# A nanobody against Bacteroidales structural protein P5

A tyrosine stands out on a loop of the target, structural protein P5 from Bacteroidales. That loop and the neighbouring helices form the site for a 119-residue nanobody, the binder. Nothing here is measured: structures and outcomes alike are computed predictions.

Target sequence: MAQSRGLRNCNPGNLRLSKDKWQGLRPVQADKEFFQFTEMRWGYRALMRTLQNYRRKHKCHTVADFITRWAPECENNTGAYIRSVCRDMQVPSVYVPDVDDKATLTAMAAAISKVENGVPADRKEVEAGWDLL

Starting nanobody: EVQLVESGGGLVQPGGSLTLSCAASGFTFSTYYMAWYRQAPGKKRELVAGINLGGNTNYMDSVKGRFTISRDNAKNSVYLQMNSLRAEDTAVYYCAAFKFKSFSLLQYWGQGTLVTVSS

Co-folded model of the target and the binder:
Amino acid sequence: MAQSRGLRNCNPGNLRLSKDKWQGLRPVQADKEFFQFTEMRWGYRALMRTLQNYRRKHKCHTVADFITRWAPECENNTGAYIRSVCRDMQVPSVYVPDVDDKATLTAMAAAISKVENGVPADRKEVEAGWDLL
Amino acid sequence: EVQLVESGGGLVQPGGSLTLSCAASGFTFSTYYMAWYRQAPGKKRELVAGINLGGNTNYMDSVKGRFTISRDNAKNSVYLQMNSLRAEDTAVYYCAAFKFKSFSLLQYWGQGTLVTVSS
């Protein structure tokens, strides 16, 4: 059974390599484009922290704003991504999520993980990632 | 025993104004995302405006600048001020309440109030 690149890296959000110093990174980073974490919960923590930063530092308000920044048109079909996340969360694209509410942020992280990896998120690992915030 | 009861609908001429009200009971109002939806004959129900727990609002494009959603947590009420009304605003307007619980969206809906914008 083939795992996606994100799941093999324990990086369910496919966070690209940068100067950021995430907790839970593998000691040796072997993927040339994406961070590799030791466990999925660290990858979900990083995903959710990035969403919090989008609200707090980049003035993202709606689900559409978050996904447009997360998956911009130049690299993605952003419209399809937004539709998939909204379908999973059962909200319209103009919904304004509360990034400090566990149930809301974990639901959004799980929806993003599913788009990135092609399989439903492991809910226990998503919640474990929230607990590490 | 959750109830959302809309009021304030009626007949209004184009360019006119209405204030819709929604009185909520049976749940902890302050912890819910509140919204107004509308459904015109032959069309899908669509989000008009929403307001989250922290008071942040969102609007569909066609009502931006004309409609204002607000909430009063002390009165367990949400309001929709509708100004500069147009014929295309004619619809049944529904109050809705949403809360995420364990990866699922808990939702409640009112019965609706009719707004008719006609000459």
């Amino acid at each position: 059974m083939a795992q996606s690149r994100g799941l093999r890296n324990c990086n369910p959000g496919n966070l690209r390599l940068s100067k950021d110093k995430w907790q839970g990174l593998r000691p040796v980073q072997a993927d040339k484009e994406f961070f590799q974490f030791t466990e999925m919960r660290w990858g979900y923590r990083a995903l959710m922290r990035t969403l919090q930063n989008y609200r707090r530092k980049h003035k993202c308000h709606t689900v559409a704003d978050f996904i447009t920044r997360w998956a911009p048109e130049c690299e993605n079909n952003t419209g399809a991504y937004i539709r998939s996340v909204c379908r999973d969360m059962q909200v319209p694209s103009v919904y304004v999520p509360d990034v400090d509410d566990k149930a809301t942020l974990t639901a959004m992280a799980a929806a993003i993980s599913k788009v990135e990896n092609g399989v439903p998120a492991d809910r226990k690992e998503v919640e474990a990632g929230w607990d590490l915030l | 025993e959750v109830q959302l009861v809309e009021s304030g609908g009626g007949l209004v001429q184009p360019g006119g104004s209405l204030t819709l009200s929604c009185a909520a009971s049976g749940f902890t109002f302050s912890t819910y995302y509140m919204a107004w939806y509308r459904q015109a004959p032959g069309k899908k129900r669509e989000l008009v405006a929403g307001i989250n727990l922290g008071g942040n609002t969102n609007y569909m494009d066609s009502v931006k600048g004309r409609f204002t959603i607000s909430r009063d947590n002390a009165k367990n009420s949400v309001y929709l001020q509708m100004n500069s009304l147009r014929a295309e605003d004619t619809a049944v307007y529904y109050c809705a309440a949403f809360k995420f619980k364990s990866f699922s969206l808990l939702q409640y809906w009112g019965q609706g109030t009719l707004v008719t914008v006609s000459s």

Numbering runs sequentially along each chain and follows no antibody scheme. Each mutant is made from, and compared with, the working design, meaning the best so far. All substitutions are in the binder.

## CDR3 and its CDR2 neighbours

In which direction do Asn58→Met and Phe103→Met together shift affinity?

Result: Downward; predicted affinity drops. In CDR2, Asn58 hydrogen-bonds to the backbone of target Val94 and lies against Val96. In CDR3, Phe103 rests on a helical patch formed by target Thr106, Ala107, Ala110, Arg123, Val126 and Glu127. The mutant has no reliable modelled position, and the two effects cannot be separated.

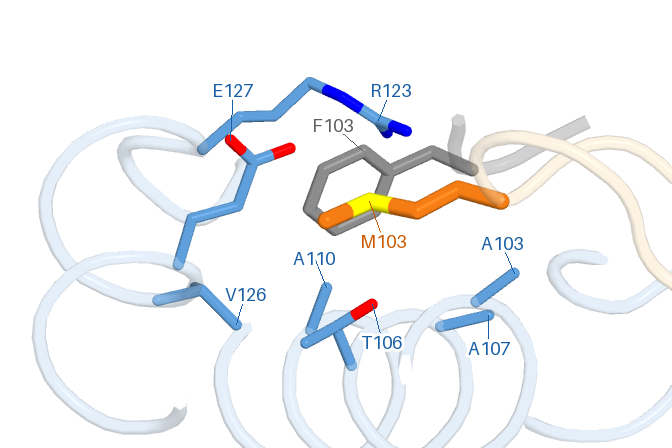
Phe103→Met is shown with the old side chain gray, the new one orange and target residues, including Ala107, Arg123 and Val126, blue. The close-ups each come from a single predicted structure, whose polar contacts are dashed; the discussion ignores those that don't recur across predictions.

Is Phe103→Tyr likely to strengthen binding?

Result: No, it is predicted to weaken it. Tyrosine keeps the ring that covers the helical patch but adds a hydroxyl, and the mutant cannot be placed with confidence. Perhaps that polar group finds no partner among the target's alanines and valine.

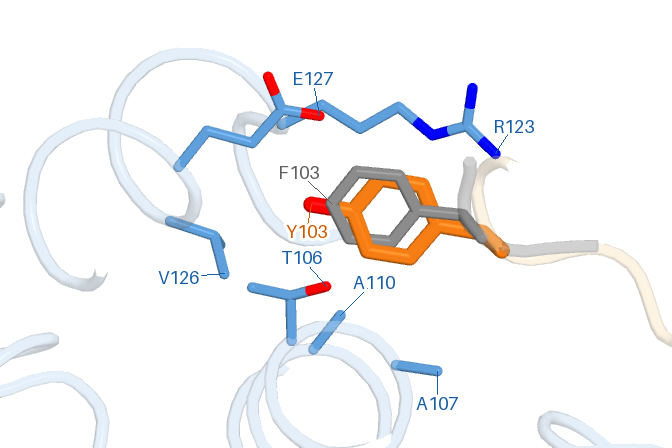
Phe103→Tyr is shown with target Thr106, Ala107, Ala110, Arg123, Val126 and Glu127.

Suppose Phe98→Leu is introduced in CDR3. What happens to binding?

Result: Predicted binding increases greatly, and Leu98 enters the working design. Phe98 has no consistent contact with the target, whereas leucine grazes the loop tyrosine, Tyr95. Binder Leu105, already against target Gln90, now also reaches Val91. The gain is large for such modest contacts, so removing the bulky ring may let CDR3 settle more closely.

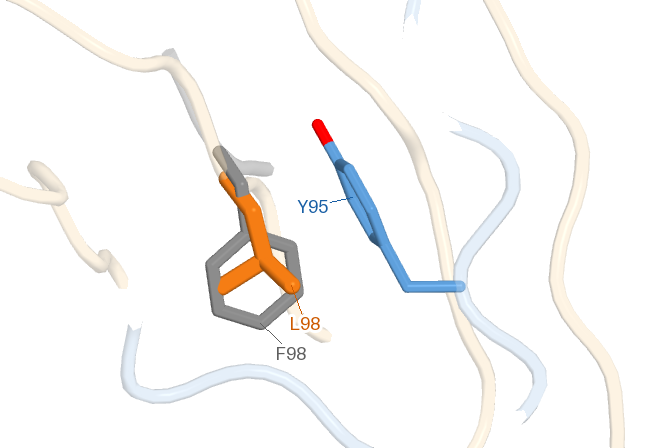
Phe98→Leu is shown beside target Tyr95.

What happens to binding in the mutant carrying Asn52→Thr and Leu106→Glu?

Result: It is predicted to go down sharply. Asn52 in CDR2 only brushes target Val96, and Leu106 in CDR3 makes no lasting contact. The mutant gives no dependable complex. These contacts do not explain the loss, which could come from either substitution.

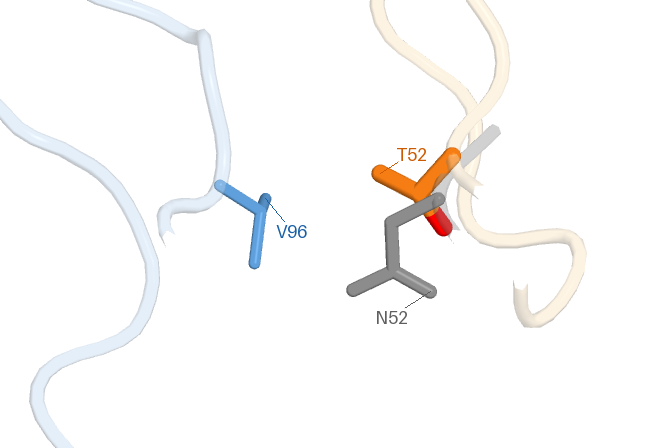
Asn52→Thr is shown beside target Val96.

Does the Phe103→Val mutant show enhanced affinity over the working design?

Result: No, modelled affinity is greatly diminished, and the nanobody's placement becomes uncertain. Valine is hydrophobic, but it is short and branches close to the backbone. It probably cannot span the patch from target Ala107 to Val126 as the ring does.

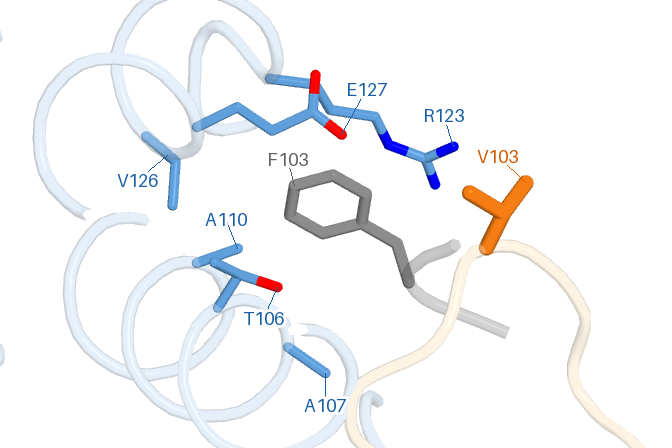
Phe103→Val is laid onto the earlier design's pose, near target Ala107, Ala110, Arg123 and Val126.

Would swapping the working design for the mutant with Phe103→Tyr and Leu105→Gln improve it?

Result: No, it is a predicted setback. The nanobody takes a different pose, in which position 103 leaves the helical patch and position 105 leaves target Gln90 and Val91. Tyr103 meets target Asp20, Trp22, Arg49 and Asn53, with a backbone hydrogen bond to Asn53. Gln105 hydrogen-bonds to target Tyr54 and also touches His58 and Arg69. New hydrogen bonds alone do not make a better design.

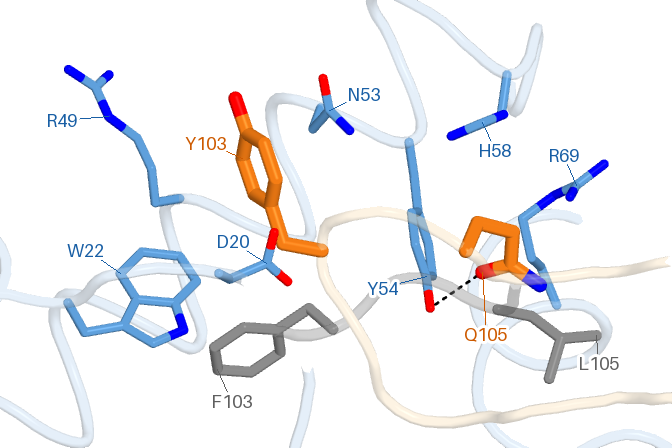
Phe103→Tyr and Leu105→Gln are shown with the old binder laid onto the new pose, near target Trp22, Asn53, Tyr54 and Arg69.

## Along the target's Gln90 to Asp98 loop

Which way does Asn58→Gly move affinity?

Result: Upward; predicted affinity rises, and Gly58 is carried forward. Glycine gives up the hydrogen bond to the backbone of target Val94 and only skims Val94 and Val96. Lost contacts do not explain a gain, but the target loop may sit more comfortably with no side chain opposite it.

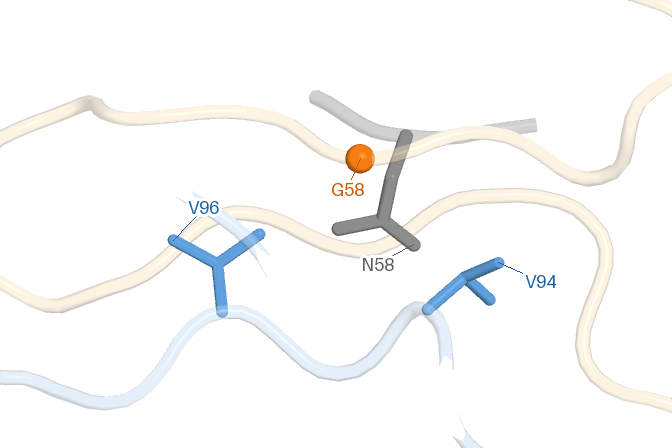
Asn58→Gly is shown with target Val94 and Val96.

Are Tyr59→Arg and Phe100→Tyr together likely to strengthen binding?

Result: No, they are expected to weaken it severely. Tyr59 in CDR2 lightly touches target Val94, while Phe100 in CDR3 nestles among target Met89, Val91, Tyr95, Ala103, Thr104 and Ala107. No trustworthy pose emerges for the mutant. A hydroxyl may be costly in that largely nonpolar pocket, though the arginine could also be responsible.

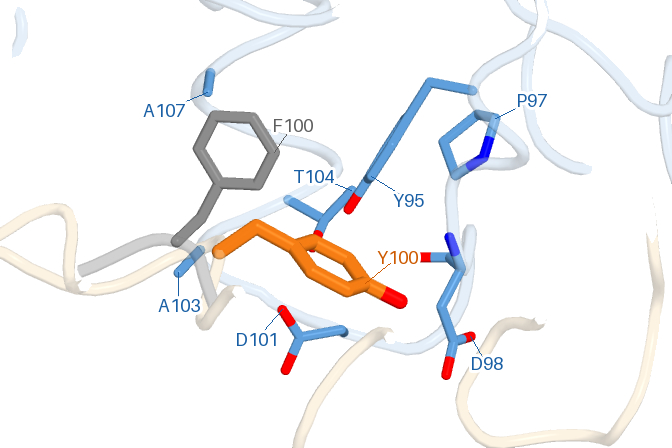
Phe100→Tyr is laid onto the earlier design's pose, near target Tyr95, Pro97, Ala103 and Thr104.

If Leu105→Tyr is introduced, what happens to binding?

Result: Computed binding decreases steeply. Leucine fits against target Gln90 and Val91, whereas the tyrosine mutant has no convincing placement. A longer, rigid side chain may crowd this end of the target loop.

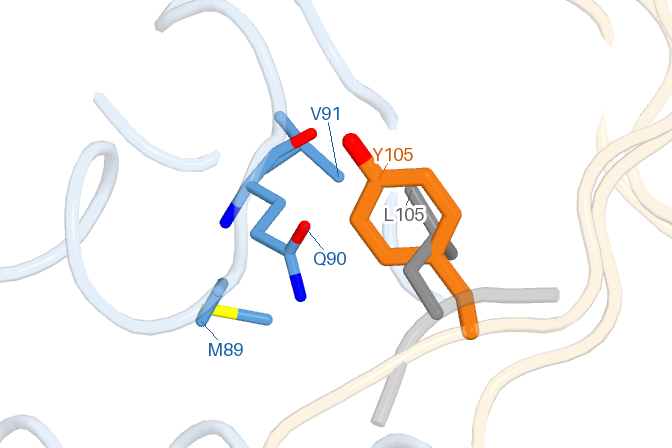
Leu105→Tyr is laid onto the earlier design's pose, beside target Met89, Gln90 and Val91.

What happens to binding with Asn56→Thr and Ser104→Glu?

Result: It goes up in the prediction, and both join the working design. In CDR2, Asn56 only grazes target Arg55, His61 and Val96; threonine hydrogen-bonds to Arg55 and sits against the other two. In CDR3, Ser104 has no regular partner, but glutamate forms a salt bridge with target Arg123. Threonine offers both a hydroxyl and a methyl to a mixed surface, and glutamate complements a positive charge, so either or both may contribute.

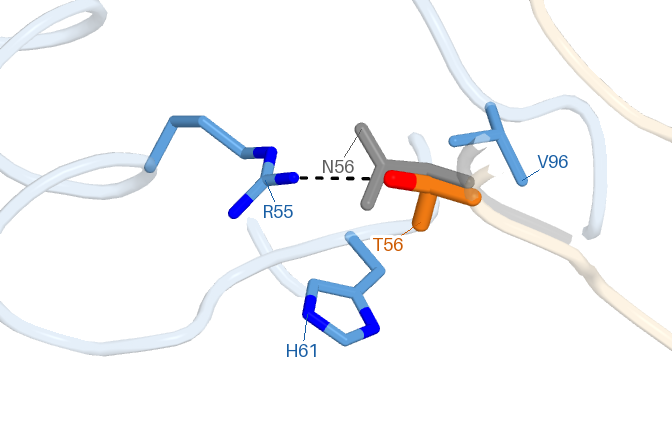
Asn56→Thr is shown with target Arg55, His61 and Val96.

Does Leu105→Tyr enhance affinity in this updated working design?

Result: No, predicted affinity is again much diminished. Replacing the leucine that lies against target Gln90 and Val91 once more leaves the complex unresolved. Thr56 and Glu104 do not compensate, which suggests a local problem of fit.

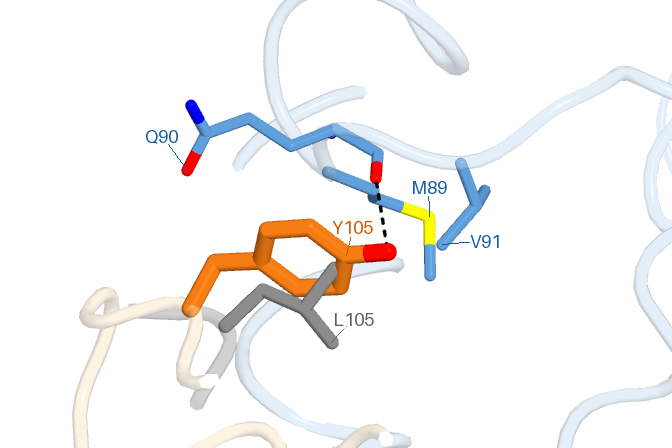
Leu105→Tyr is shown with target Met89, Gln90 and Val91.

## The helical patch and the edges of the site

Would the Phe103→Arg mutant be an improvement on the working design?

Result: No, it is a modelled setback. Of the patch that phenylalanine covers, arginine touches only target Arg123, bringing two positive charges together. Binder Glu104 loses its salt bridge to that residue, although binder Thr56 gains packing against target Arg55. Lost coverage and repulsion are both plausible causes.

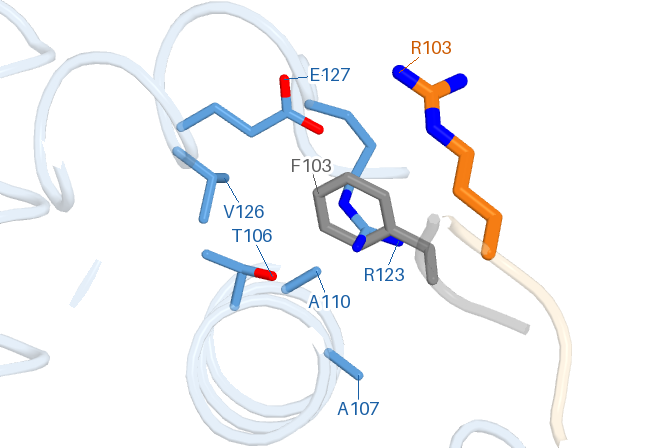
Phe103→Arg is shown with target Ala107, Ala110, Arg123 and Glu127.

In which direction does Gln107→Lys shift affinity?

Result: Neither; predicted affinity is about unchanged, and Gln107 stays. This CDR3 glutamine just brushes target Gln90. Lysine hydrogen-bonds to the Gln90 backbone, but binder Leu105 loses its contact with target Val91, so gain and loss may cancel.

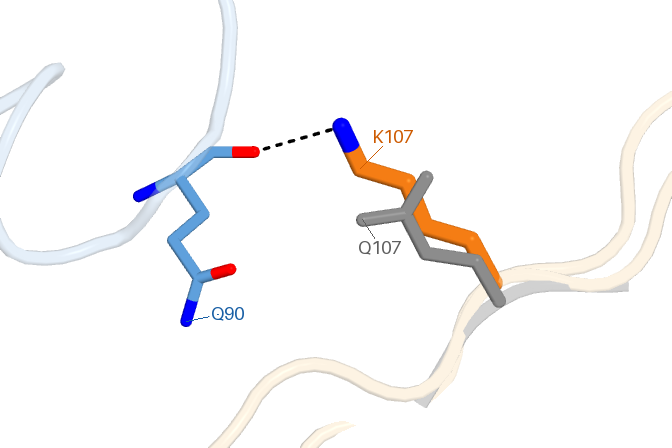
Gln107→Lys is shown beside target Gln90.

Is Gly54→Lys likely to strengthen binding?

Result: No, it is predicted to be roughly neutral and is not kept. Gly54 in CDR2 has no stable contact, while lysine lies against target Asp98 and forms salt bridges with Asp98 and Asp100. Such pairs may only just repay the cost of shedding water and immobilizing a flexible side chain.

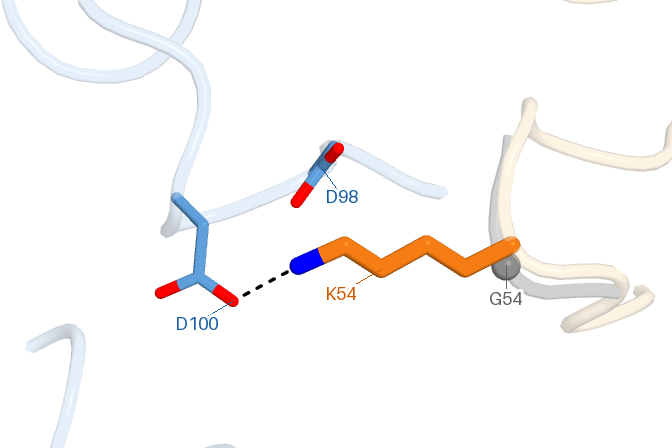
Gly54→Lys is shown with target Asp98 and Asp100.

Suppose Phe103→Glu and Gln107→Thr are introduced together. What happens to binding?

Result: Predicted binding decreases greatly, with no reliable pose. The ring on the helical patch and the light contact with target Gln90 are both replaced. A carboxylate seems ill suited to nonpolar surface near target Glu127, but this pair does not isolate its effect.

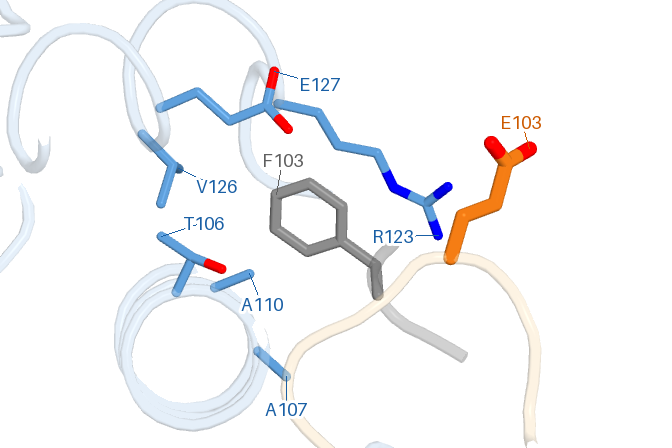
Phe103→Glu is laid onto the earlier design's pose, near target Ala110, Arg123, Val126 and Glu127.

What happens to binding in the Phe103→Leu mutant?

Result: It is expected to go far down. Leucine keeps the nonpolar character of phenylalanine, yet the mutant has no well-defined position on the target. The helical patch appears to need the reach and flat face of the ring as well.

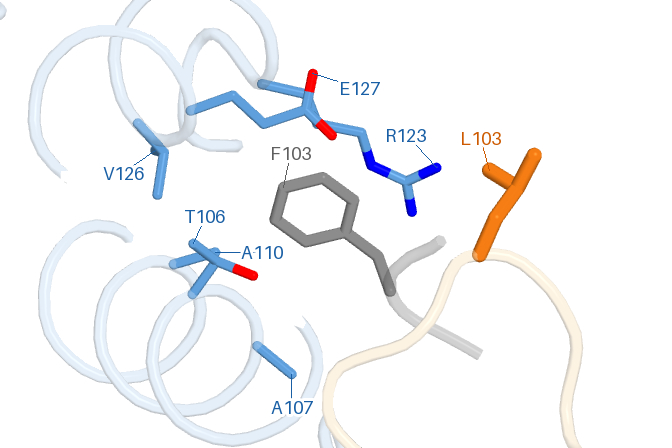
Phe103→Leu is laid onto the earlier design's pose, near target Thr106, Ala107, Ala110 and Val126.

## CDR2 and the pocket beside target Tyr95

Does the Asn52→Leu mutant show higher affinity than the working design?

Result: No, computed affinity is far lower. Asn52 now rests against target Val96. Leucine keeps that contact and adds target Pro97 and Asp98, but binder Thr56 loses its hydrogen bond to target Arg55. The asparagine may help hold CDR2 in shape, a role that extra packing would not replace.

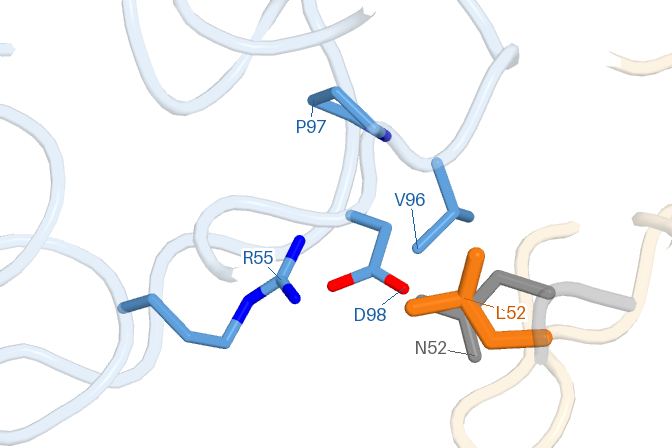
Asn52→Leu is shown with target Arg55, Val96, Pro97 and Asp98.

Would trading the working design for the mutant with Gly58→Phe and Phe100→Ile improve it?

Result: No, it is a large predicted setback, and no credible complex emerges. A ring at position 58 may crowd target Val94 and Val96, which glycine only skims. Isoleucine may also fill the pocket beside target Met89 and Tyr95 less well than phenylalanine. Either could account for the loss.

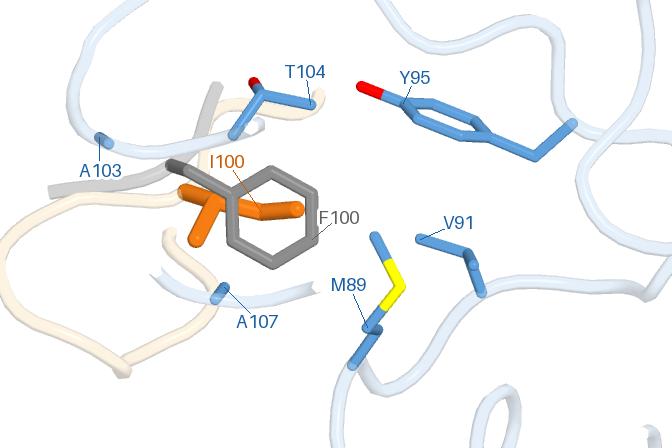
Phe100→Ile is shown with target Met89, Val91, Tyr95, Ala103, Thr104 and Ala107.

## The whole interface

The best design overall carries Asn56→Thr, Asn58→Gly, Phe98→Leu and Ser104→Glu. It ranks far above the start, and its interface is predicted with confidence.

Best design: EVQLVESGGGLVQPGGSLTLSCAASGFTFSTYYMAWYRQAPGKKRELVAGINLGGTTGYMDSVKGRFTISRDNAKNSVYLQMNSLRAEDTAVYYCAALKFKSFELLQYWGQGTLVTVSS

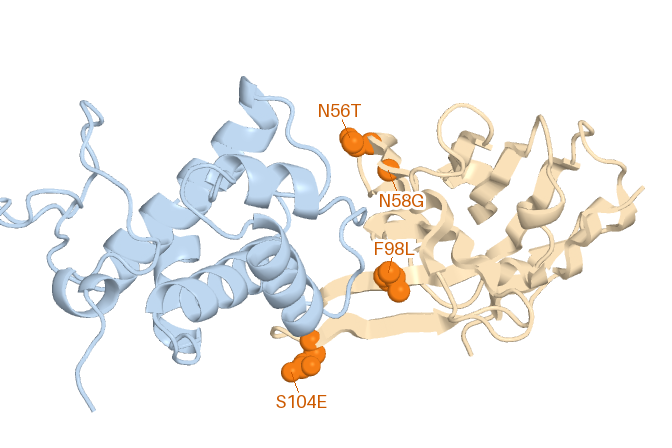
The whole final complex is shown with the target pale blue, the binder pale orange and side chains that differ from the start as orange spheres.

The predictions favor an interface built on two CDR3 phenylalanines: Phe100 in the pocket beside target Tyr95, and Phe103 across the helical patch. Tyrosine, valine, leucine and arginine each fare worse at 103. The case for Phe100 is less direct, since it changes only alongside other substitutions.

Along the target loop, the favored binder residues are Leu98 against Tyr95 and Leu105 against Gln90 and Val91; leucine outranks the aromatic alternative at both. Binder Tyr33 in CDR1 and Leu47 in the framework, neither of them varied, cover target Tyr95 and Val96, and Pro92 and Val94, respectively. CDR2 does best with polar Asn52 and tiny Gly58. Binder Thr56 and Glu104, favored as a pair, offer a hydroxyl to target Arg55 and a negative charge to target Arg123.

Lysines at binder positions 54 and 107 add polar contacts without predicted benefit. The predictions argue against replacing either phenylalanine, enlarging Leu98 or Leu105 to a ring, and trading Asn52 for hydrophobic bulk.